# A minibinder against glycine cleavage system H protein

The target was the glycine cleavage system H protein of the fungus Byssochlamys spectabilis. H proteins carry reaction intermediates between enzymes on a lipoyl arm.

Target sequence: MSSFVRAARPFASRVLSQTLPRSTCVPRFAPVRFPRGSVRSFSQSPFLQVKKYTESHEWVELDDKGVATIGISEYAANSLGDVVYVELPTPDLEVAANEPIGAVESVKSASDVLSPVSGRVIEANSVLDDSAKTINASPEGDGWIAKVEVSDASELDSLLDAQAYKDLVGEAEDH

Starting binder, a helical protein of 73 residues: SRAMIREYVEILKGLTPEEAERVLRIIRRVAEKRGLGKRFFVSLLRRYEEEMEPSPDAERIYRLLKRVVREVQ

Here is the predicted structure of the unmutated complex.
Amino acid sequence: MSSFVRAARPFASRVLSQTLPRSTCVPRFAPVRFPRGSVRSFSQSPFLQVKKYTESHEWVELDDKGVATIGISEYAANSLGDVVYVELPTPDLEVAANEPIGAVESVKSASDVLSPVSGRVIEANSVLDDSAKTINASPEGDGWIAKVEVSDASELDSLLDAQAYKDLVGEAEDH
Amino acid sequence: SRAMIREYVEILKGLTPEEAERVLRIIRRVAEKRGLGKRFFVSLLRRYEEEMEPSPDAERIYRLLKRVVREVQ
């Protein structure tokens, strides 16, 4: 996309609320400046952040700092229908892979959200407390549920890549 | 909060009364966890009444909301 064509002024509604989330005020990393000296070995290719899926319809995406973002797949969100409530994890909760990290309740049903990975919850998406429909609108984007500091990144190796997951849900249609 | 009420009203407007009973049970549980009481449900009822389109289903949901307002503390 050519975001550059926005001409720099936000239009009406689409603009705006967002552009900004804001964060931006460059947080203070304060001139302490941490030295650039920490030449930490690179942890992985910055080009590729691979999204993985579970058979219970969660997705996970690991960043280069060992933080995994977790949510439910679009298939799961569509199957649930309109989401009314999301039970978010408390920060600092420790979970093992395949343990409940939260739950989603819709007008039709309720489902646990199982963590794809082991680790410690460092953030929950508090937007969902006031706008649970974000899960329906953007289940694999803004509708993320939790961020987990992963304790064993090798657990992702056994998860489904996007194509394998797509094949799985295509077969499940017959059930 | 007001955003929550707005979202719940939009959901309730699209439901059958049976679905609304389930959703209202969820909303009551959420409200209890957050310390929201009768005033919250009065606001929810008022906003639903303002936005509902009259129909037998909407009136049944309105009555369910009134019952919830009476029952909560």

The site on the target comprised a strand bearing Val84 and Tyr85, the neighbouring stretch from Glu105 to Ala110, and a patch from Asp129 to Lys133. Every structure and binding outcome here came from computational prediction, not from experiment. Each round mutated the best binder so far, called the parent sequence.

## The Val107 loop, Ser131 and the binder's outskirts

Round 1 changed Arg22 to Tyr in the binder's helix 2. The arginine had hydrogen-bonded to the backbone of target Ser106, Val107 and Ser109 and rested against Ser109. In this variant, the predicted hold on the target was weaker, and the parent stayed. No reliable pose emerged, but a tyrosine probably could not replace a flexible side chain that donates hydrogen bonds in several directions.

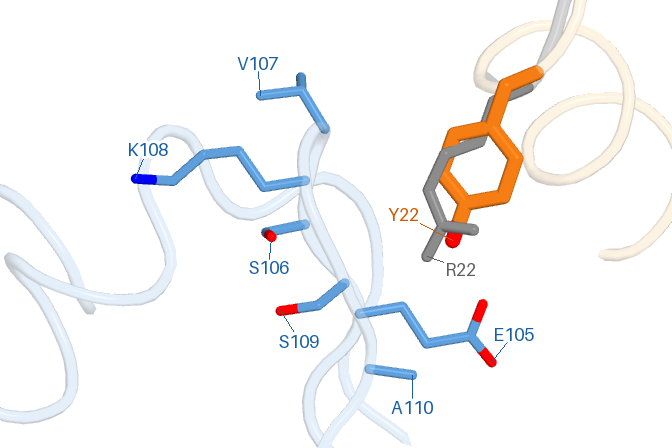
Arg22 to Tyr beside target Ser106, Val107 and Ser109, with the old side chain gray, the new one orange and target residues blue. Here and below, any dashes link polar atoms that lie close in one sampled model; the text follows the consensus of the predictions, so the two can differ.

Round 2 changed Leu65 to Ile in helix 4, where the leucine had no lasting contact with the target. The mutation was roughly neutral for predicted affinity and was not kept. Isoleucine also stayed clear of the target, and the fold presumably accepted either isomer.

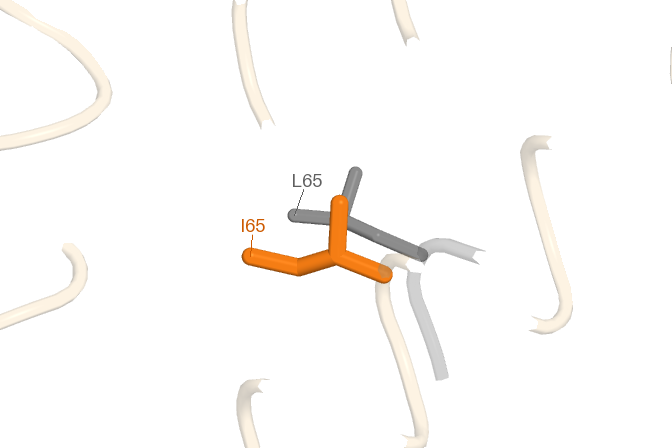
Leu65 to Ile, with no target residue near enough to draw.

Round 3 changed Ala3 to Arg in helix 1, where the alanine had only grazed target Asp130. This yielded a binder predicted to grip more firmly, and it became the parent sequence. Arg3 packed against and hydrogen-bonded to target Ser131. Binder Glu7 also gained a hydrogen bond to Ser131, while losing one to the Lys133 backbone. The longer side chain seemed to reach a polar partner that alanine could not.

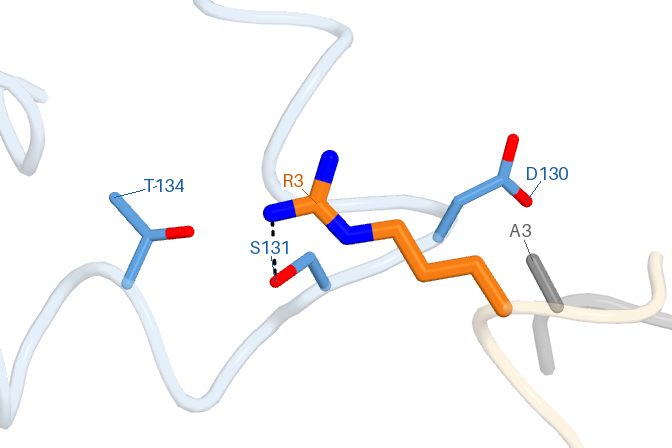
Arg replacing Ala3 near target Asp130, Ser131 and Thr134.

Round 4 changed Leu36 to Met, at a loop position with no steady target contact. The mutation rendered the binder more potent in the prediction and was carried forward. Methionine made no steady contact either, so the interface did not explain the gain.

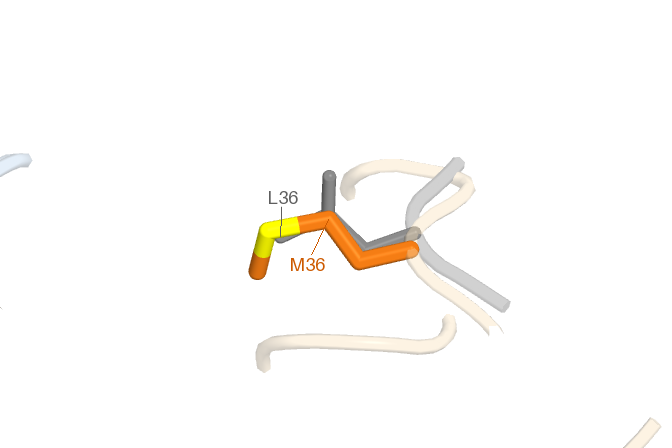
Leu36 to Met, with no target residue in drawing range.

Round 5 changed Leu44 to Met in helix 3, another residue that had not engaged the target. When this was modeled, the complex was essentially unaffected, and Leu44 was retained. The methionine likewise stayed off the interface, where a similar hydrophobic side chain probably made little difference.

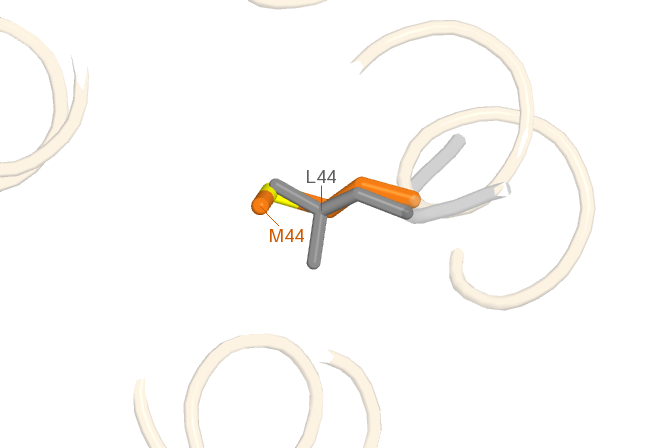
Leu44 to Met, with no target residue close enough to show.

## The Val84 strand and the Lys133 patch

Round 6 combined Ile27 to Glu with Arg29 to Lys in helix 2. Ile27 had brushed target Val84, and Arg29 had formed a salt bridge with Glu105. The pair was a large regression in predicted binding and was discarded. The binder could not be placed with confidence. A charge at a hydrophobic position or a shorter reach toward Glu105 might have been responsible, but the effects could not be separated.

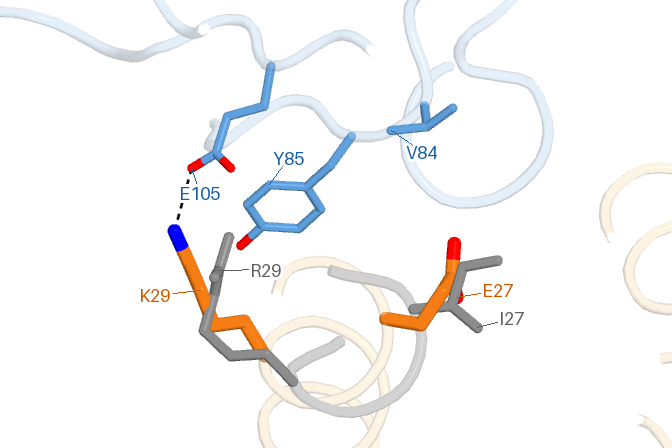
Ile27 to Glu and Arg29 to Lys, with target Val84, Tyr85 and Glu105.

Round 7 changed Tyr8 to Asn in helix 1. The tyrosine had lain against target Val84 and hydrogen-bonded to its backbone. The variant's predicted hold was far weaker, so Tyr8 stayed. Asparagine only skimmed Val84, and binder Met4 and Ile11 lost their packing on target Asp130 and Asp82, respectively. The large ring may have helped seat the whole helix.

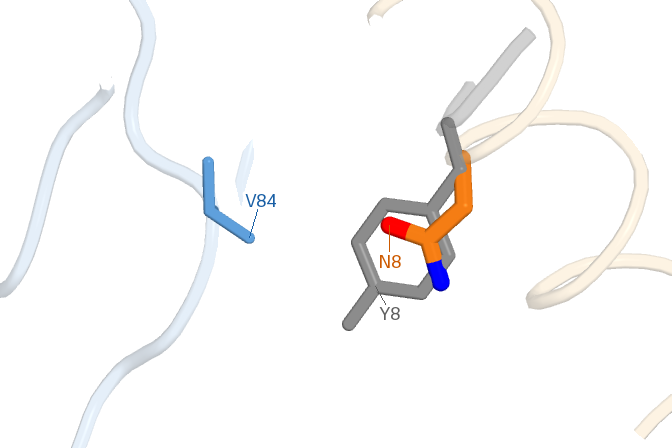
Tyr8 to Asn beside target Val84.

Round 8 changed Glu7 to Gly. The glutamate had hydrogen-bonded to target Ser131 and packed on Ser131 and Lys133. The mutation reduced predicted affinity and was dropped. Glycine made no steady contact, and binder Tyr8 lost its bond to the Val84 backbone, although binder Glu10 picked up a salt bridge with Lys133. That apparently did not make up for losing the Ser131 bond, and glycine may also have loosened the helix.

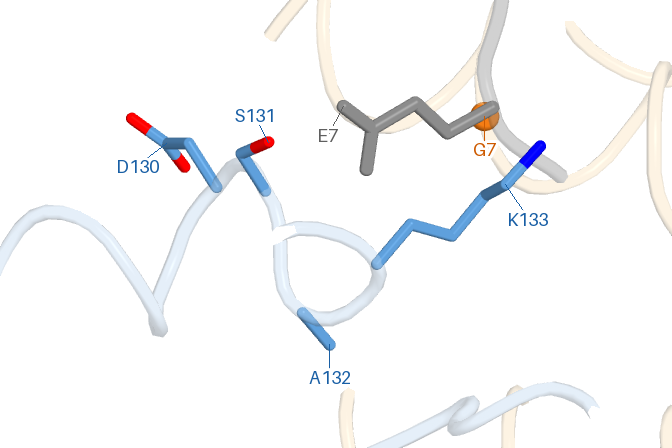
Glu7 to Gly near target Ser131, Ala132 and Lys133.

Round 9 changed Glu7 to Arg, reversing the charge that had sat against target Ser131 and Lys133. The resulting binder was predicted to grip far less firmly and was set aside. Arg7 still packed on Lys133 but hydrogen-bonded to the Val83 backbone instead of Ser131. Binder Arg3 and Met4 lost packing, and Tyr8 lost its hydrogen bond. A positive charge beside Lys133 probably compounded the loss of the Ser131 bond.

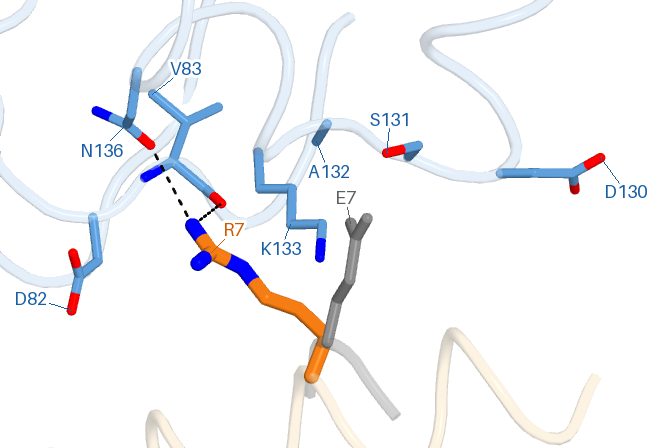
Glu7 to Arg among target Asp82, Val83, Ser131 and Lys133.

## The acidic flanks and helix 1

Round 10 paired Arg29 to Lys with Arg34 to Thr. Arg29 had bridged to target Glu105, while Arg34 had packed on Asp129, forming a salt bridge with it and a hydrogen bond to its backbone. Together the mutations rendered the binder far less potent in the model, and neither was kept. There was no dependable pose to inspect. Disturbing salt bridges on both flanks was a plausible cause, although lysine at position 29 was never tested alone.

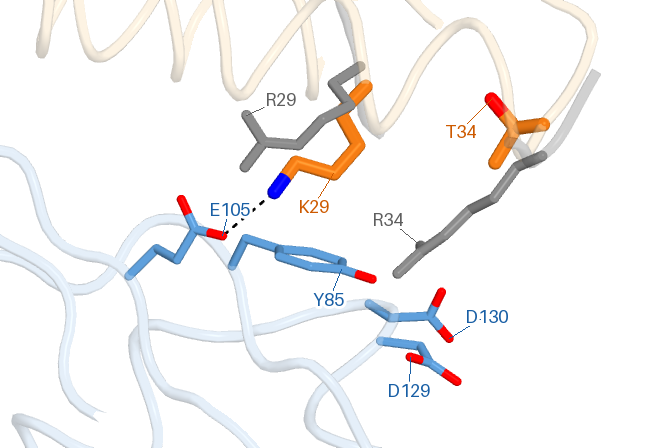
Arg29 to Lys and Arg34 to Thr, with target Tyr85, Glu105, Asp129 and Asp130.

Round 11 changed Glu7 to Gln, keeping the shape but not the charge of the residue that had bonded to target Ser131 and packed on Lys133. When this was modeled, the complex was destabilized, so the parent stood. Gln7 packed on both residues but lacked the hydrogen bond. Binder Arg3 lost its packing on Ser131, and Tyr8 its bond to Val84. Shape alone seemed insufficient, perhaps because a carboxylate accepts hydrogen bonds more strongly and complements the nearby lysine.

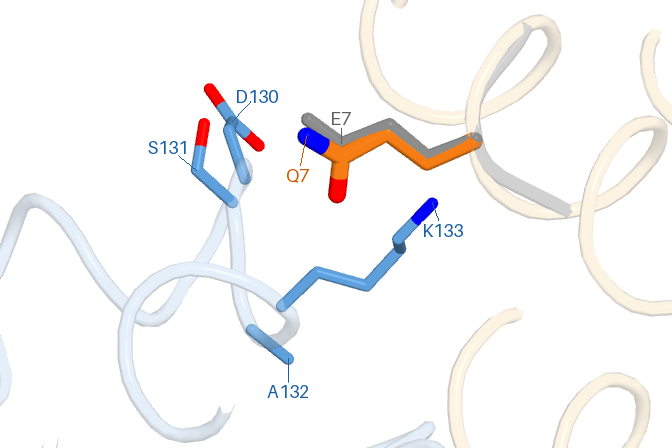
Glu7 to Gln near target Ser131 and Lys133, with the old binder laid onto the new pose.

Round 12 combined Tyr8 to Ile with Ile11 to Leu. Tyr8 had packed on and bonded to target Val84, and Ile11 had rested on Asp82. Predicted binding fell far below the parent's, and the pair was rejected. The pose shifted, leaving Ile8 without steady contact and Leu11 just grazing Val84 and Val107. Binder Arg3, Met4 and Glu7 lost contacts around Asp130 and Ser131, while Ile26 gained packing on Glu105. Losing the ring may have unseated helix 1, though Leu11 could have contributed.

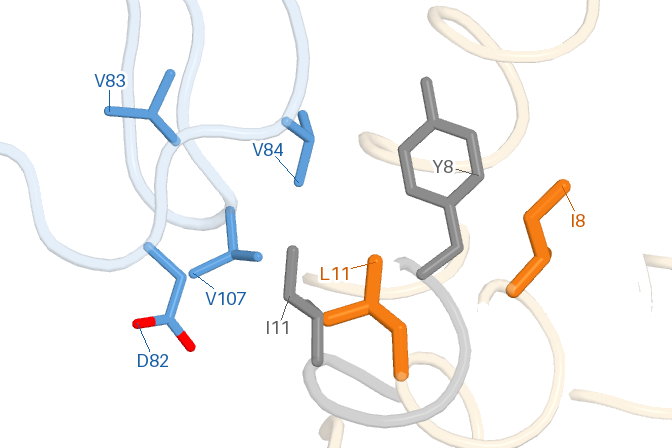
Tyr8 to Ile and Ile11 to Leu, with target Asp82, Val83, Val84 and Val107.

## Around Tyr85

Round 13 joined Glu7 to Trp with Val30 to Ser. Glu7 had engaged target Ser131 and Lys133, and Val30 had packed on Tyr85. The predicted hold was weaker, and the parent was unchanged. Trp7 packed on Asp82 and Lys133 and bonded to the Val83 backbone, while Ser30 still touched Tyr85. Binder Ile26 gained packing on Glu105, but Arg3 lost its packing on Ser131 and Glu19 its packing on Val107. The missing bond from position 7 to Ser131 fitted the earlier pattern, although the serine's share was unknown.

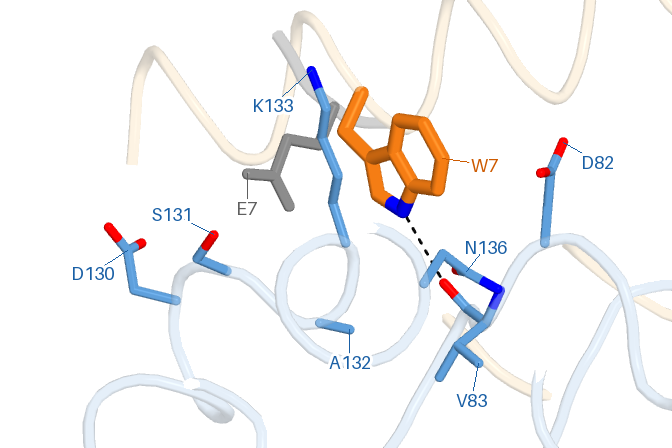
Glu7 to Trp among target Asp82, Val83, Ser131 and Lys133.

Round 14 changed Arg29 to Tyr, replacing the salt-bridge partner of target Glu105. The mutation sharply reduced predicted affinity and was not adopted. Tyr29 packed on Tyr85, and binder Arg22 took up a bridge to Glu105, but Met4, Tyr8 and Ile11 each lost a contact. Arg29 therefore seemed to help position the whole binder in a way that aromatic packing could not.

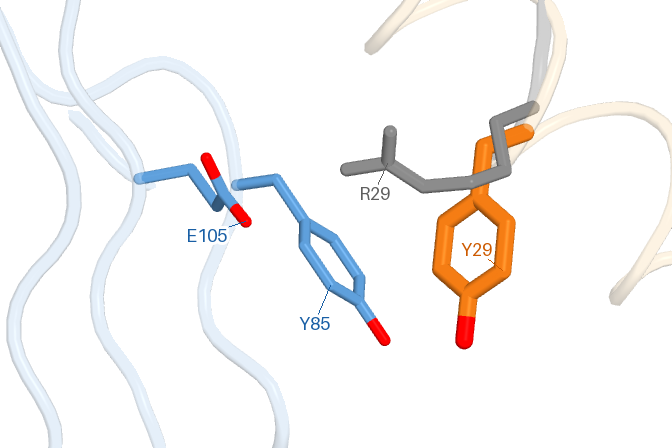
Arg29 to Tyr beside target Tyr85 and Glu105.

Round 15 combined Tyr8 to Glu with Val30 to Gln, at residues that had packed on target Val84 and Tyr85, respectively. This yielded a binder predicted to grip far less firmly, and it was discarded. No trustworthy pose was found. Polar side chains probably suited this hydrophobic surface poorly, though neither mutation could be blamed alone.

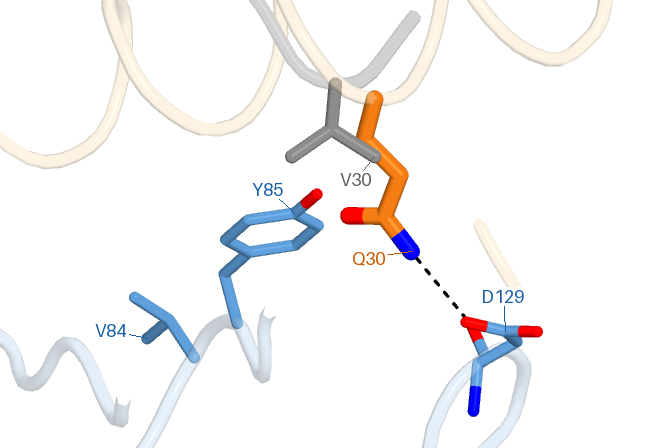
Val30 to Gln near target Val84, Tyr85 and Asp129.

## Asp129 and the edges of the interface

Round 16 changed Arg34 to Tyr, where the arginine had held target Asp129 through packing, a backbone hydrogen bond and a salt bridge. The mutation rendered the binder less potent in the prediction, so Arg34 remained. Tyr34 hydrogen-bonded to Asp129, and binder Ser1 gained a bond to Asp130 as Met4 lost its packing there. Neutral hydrogen bonds were apparently a poor substitute for a positive charge at this acidic patch.

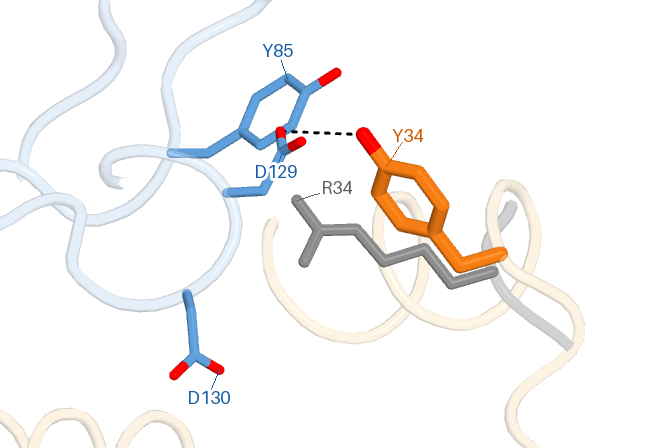
Arg34 to Tyr with target Tyr85, Asp129 and Asp130.

Round 17 paired Leu15 to Ala with Glu32 to Arg. Leu15, in a loop, had packed on target Val107, whereas Glu32, in helix 2, had no steady contact. When the pair was modeled, the complex was stabilized, and the variant became the parent sequence. Neither new residue touched the target steadily. Binder Ile11 gained packing on Val84 and Arg22 on Lys108, while Met4 lost Asp130 and Tyr8 lost both its packing and its bond at Val84. The binder may have settled differently, or the added positive charge may have suited the acidic target, but neither mutation could be credited individually.

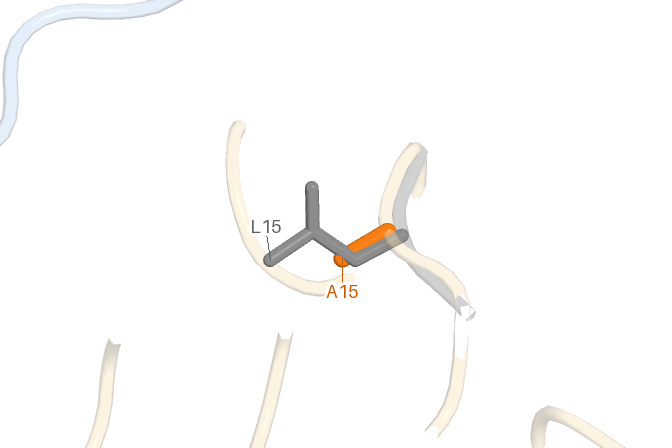
Leu15 to Ala, with the old binder laid onto the new pose and no target residue close enough to draw.

Round 18 changed Ser43 to Glu in helix 3, where the serine had no steady target contact. Predicted binding was about level with the parent's, and the mutation was not kept. Glu43 also stayed off the target, probably too remote for its charge to matter.

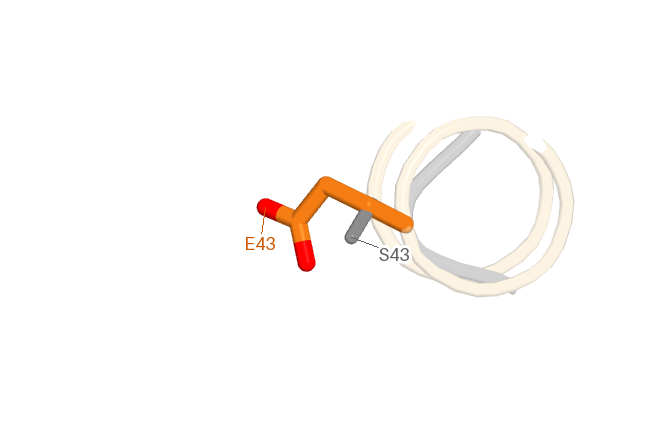
Ser43 to Glu, with no target residue near enough to show.

## The interface as a whole

The best design came from round 17 and carried Ala3 to Arg, Leu15 to Ala, Glu32 to Arg and Leu36 to Met. Its predicted binding was far better than that of the starting binder, and its interface was modeled with confidence.

Final sequence: SRRMIREYVEILKGATPEEAERVLRIIRRVARKRGMGKRFFVSLLRRYEEEMEPSPDAERIYRLLKRVVREVQ

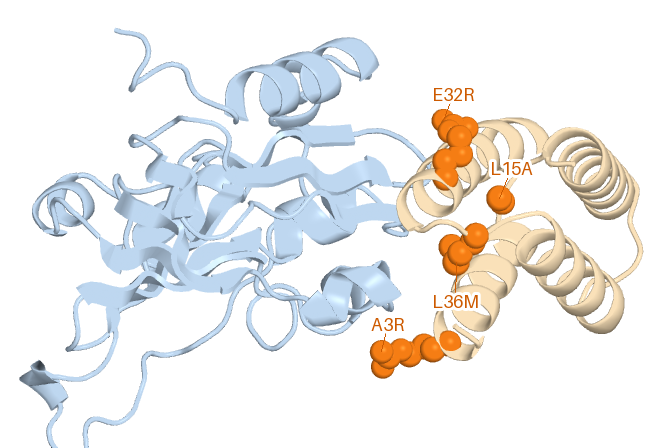
The final complex, with the target pale blue, the binder pale orange and side chains that differ from the start as orange spheres.

The predictions favored a hydrophobic centre flanked by long, charged side chains. In the centre, binder Ile11, Val23, Ile26 and Val30 covered target Val84, Tyr85 and Val107, and Lys33 hydrogen-bonded to Tyr85, although none of these binder positions was tested alone. Around them, the models favored arginine at 22 for the backbone of the Val107 loop, at 29 for Glu105, at 34 for Asp129 and Asp130, and at 3 for Ser131. Position 7 did best as glutamate, bonded to Ser131 beside Lys133.

The predictions argued against tyrosine in place of Arg22, Arg29 or Arg34, and against removing or reversing the charge of Glu7. Every variant lacking Tyr8 also fared far worse, yet that residue had no steady target contact in the final design, so its ring may have supported the binder's own structure. New contacts alone did not signal better predicted binding, which tended to fall when they came at the expense of these charged anchors.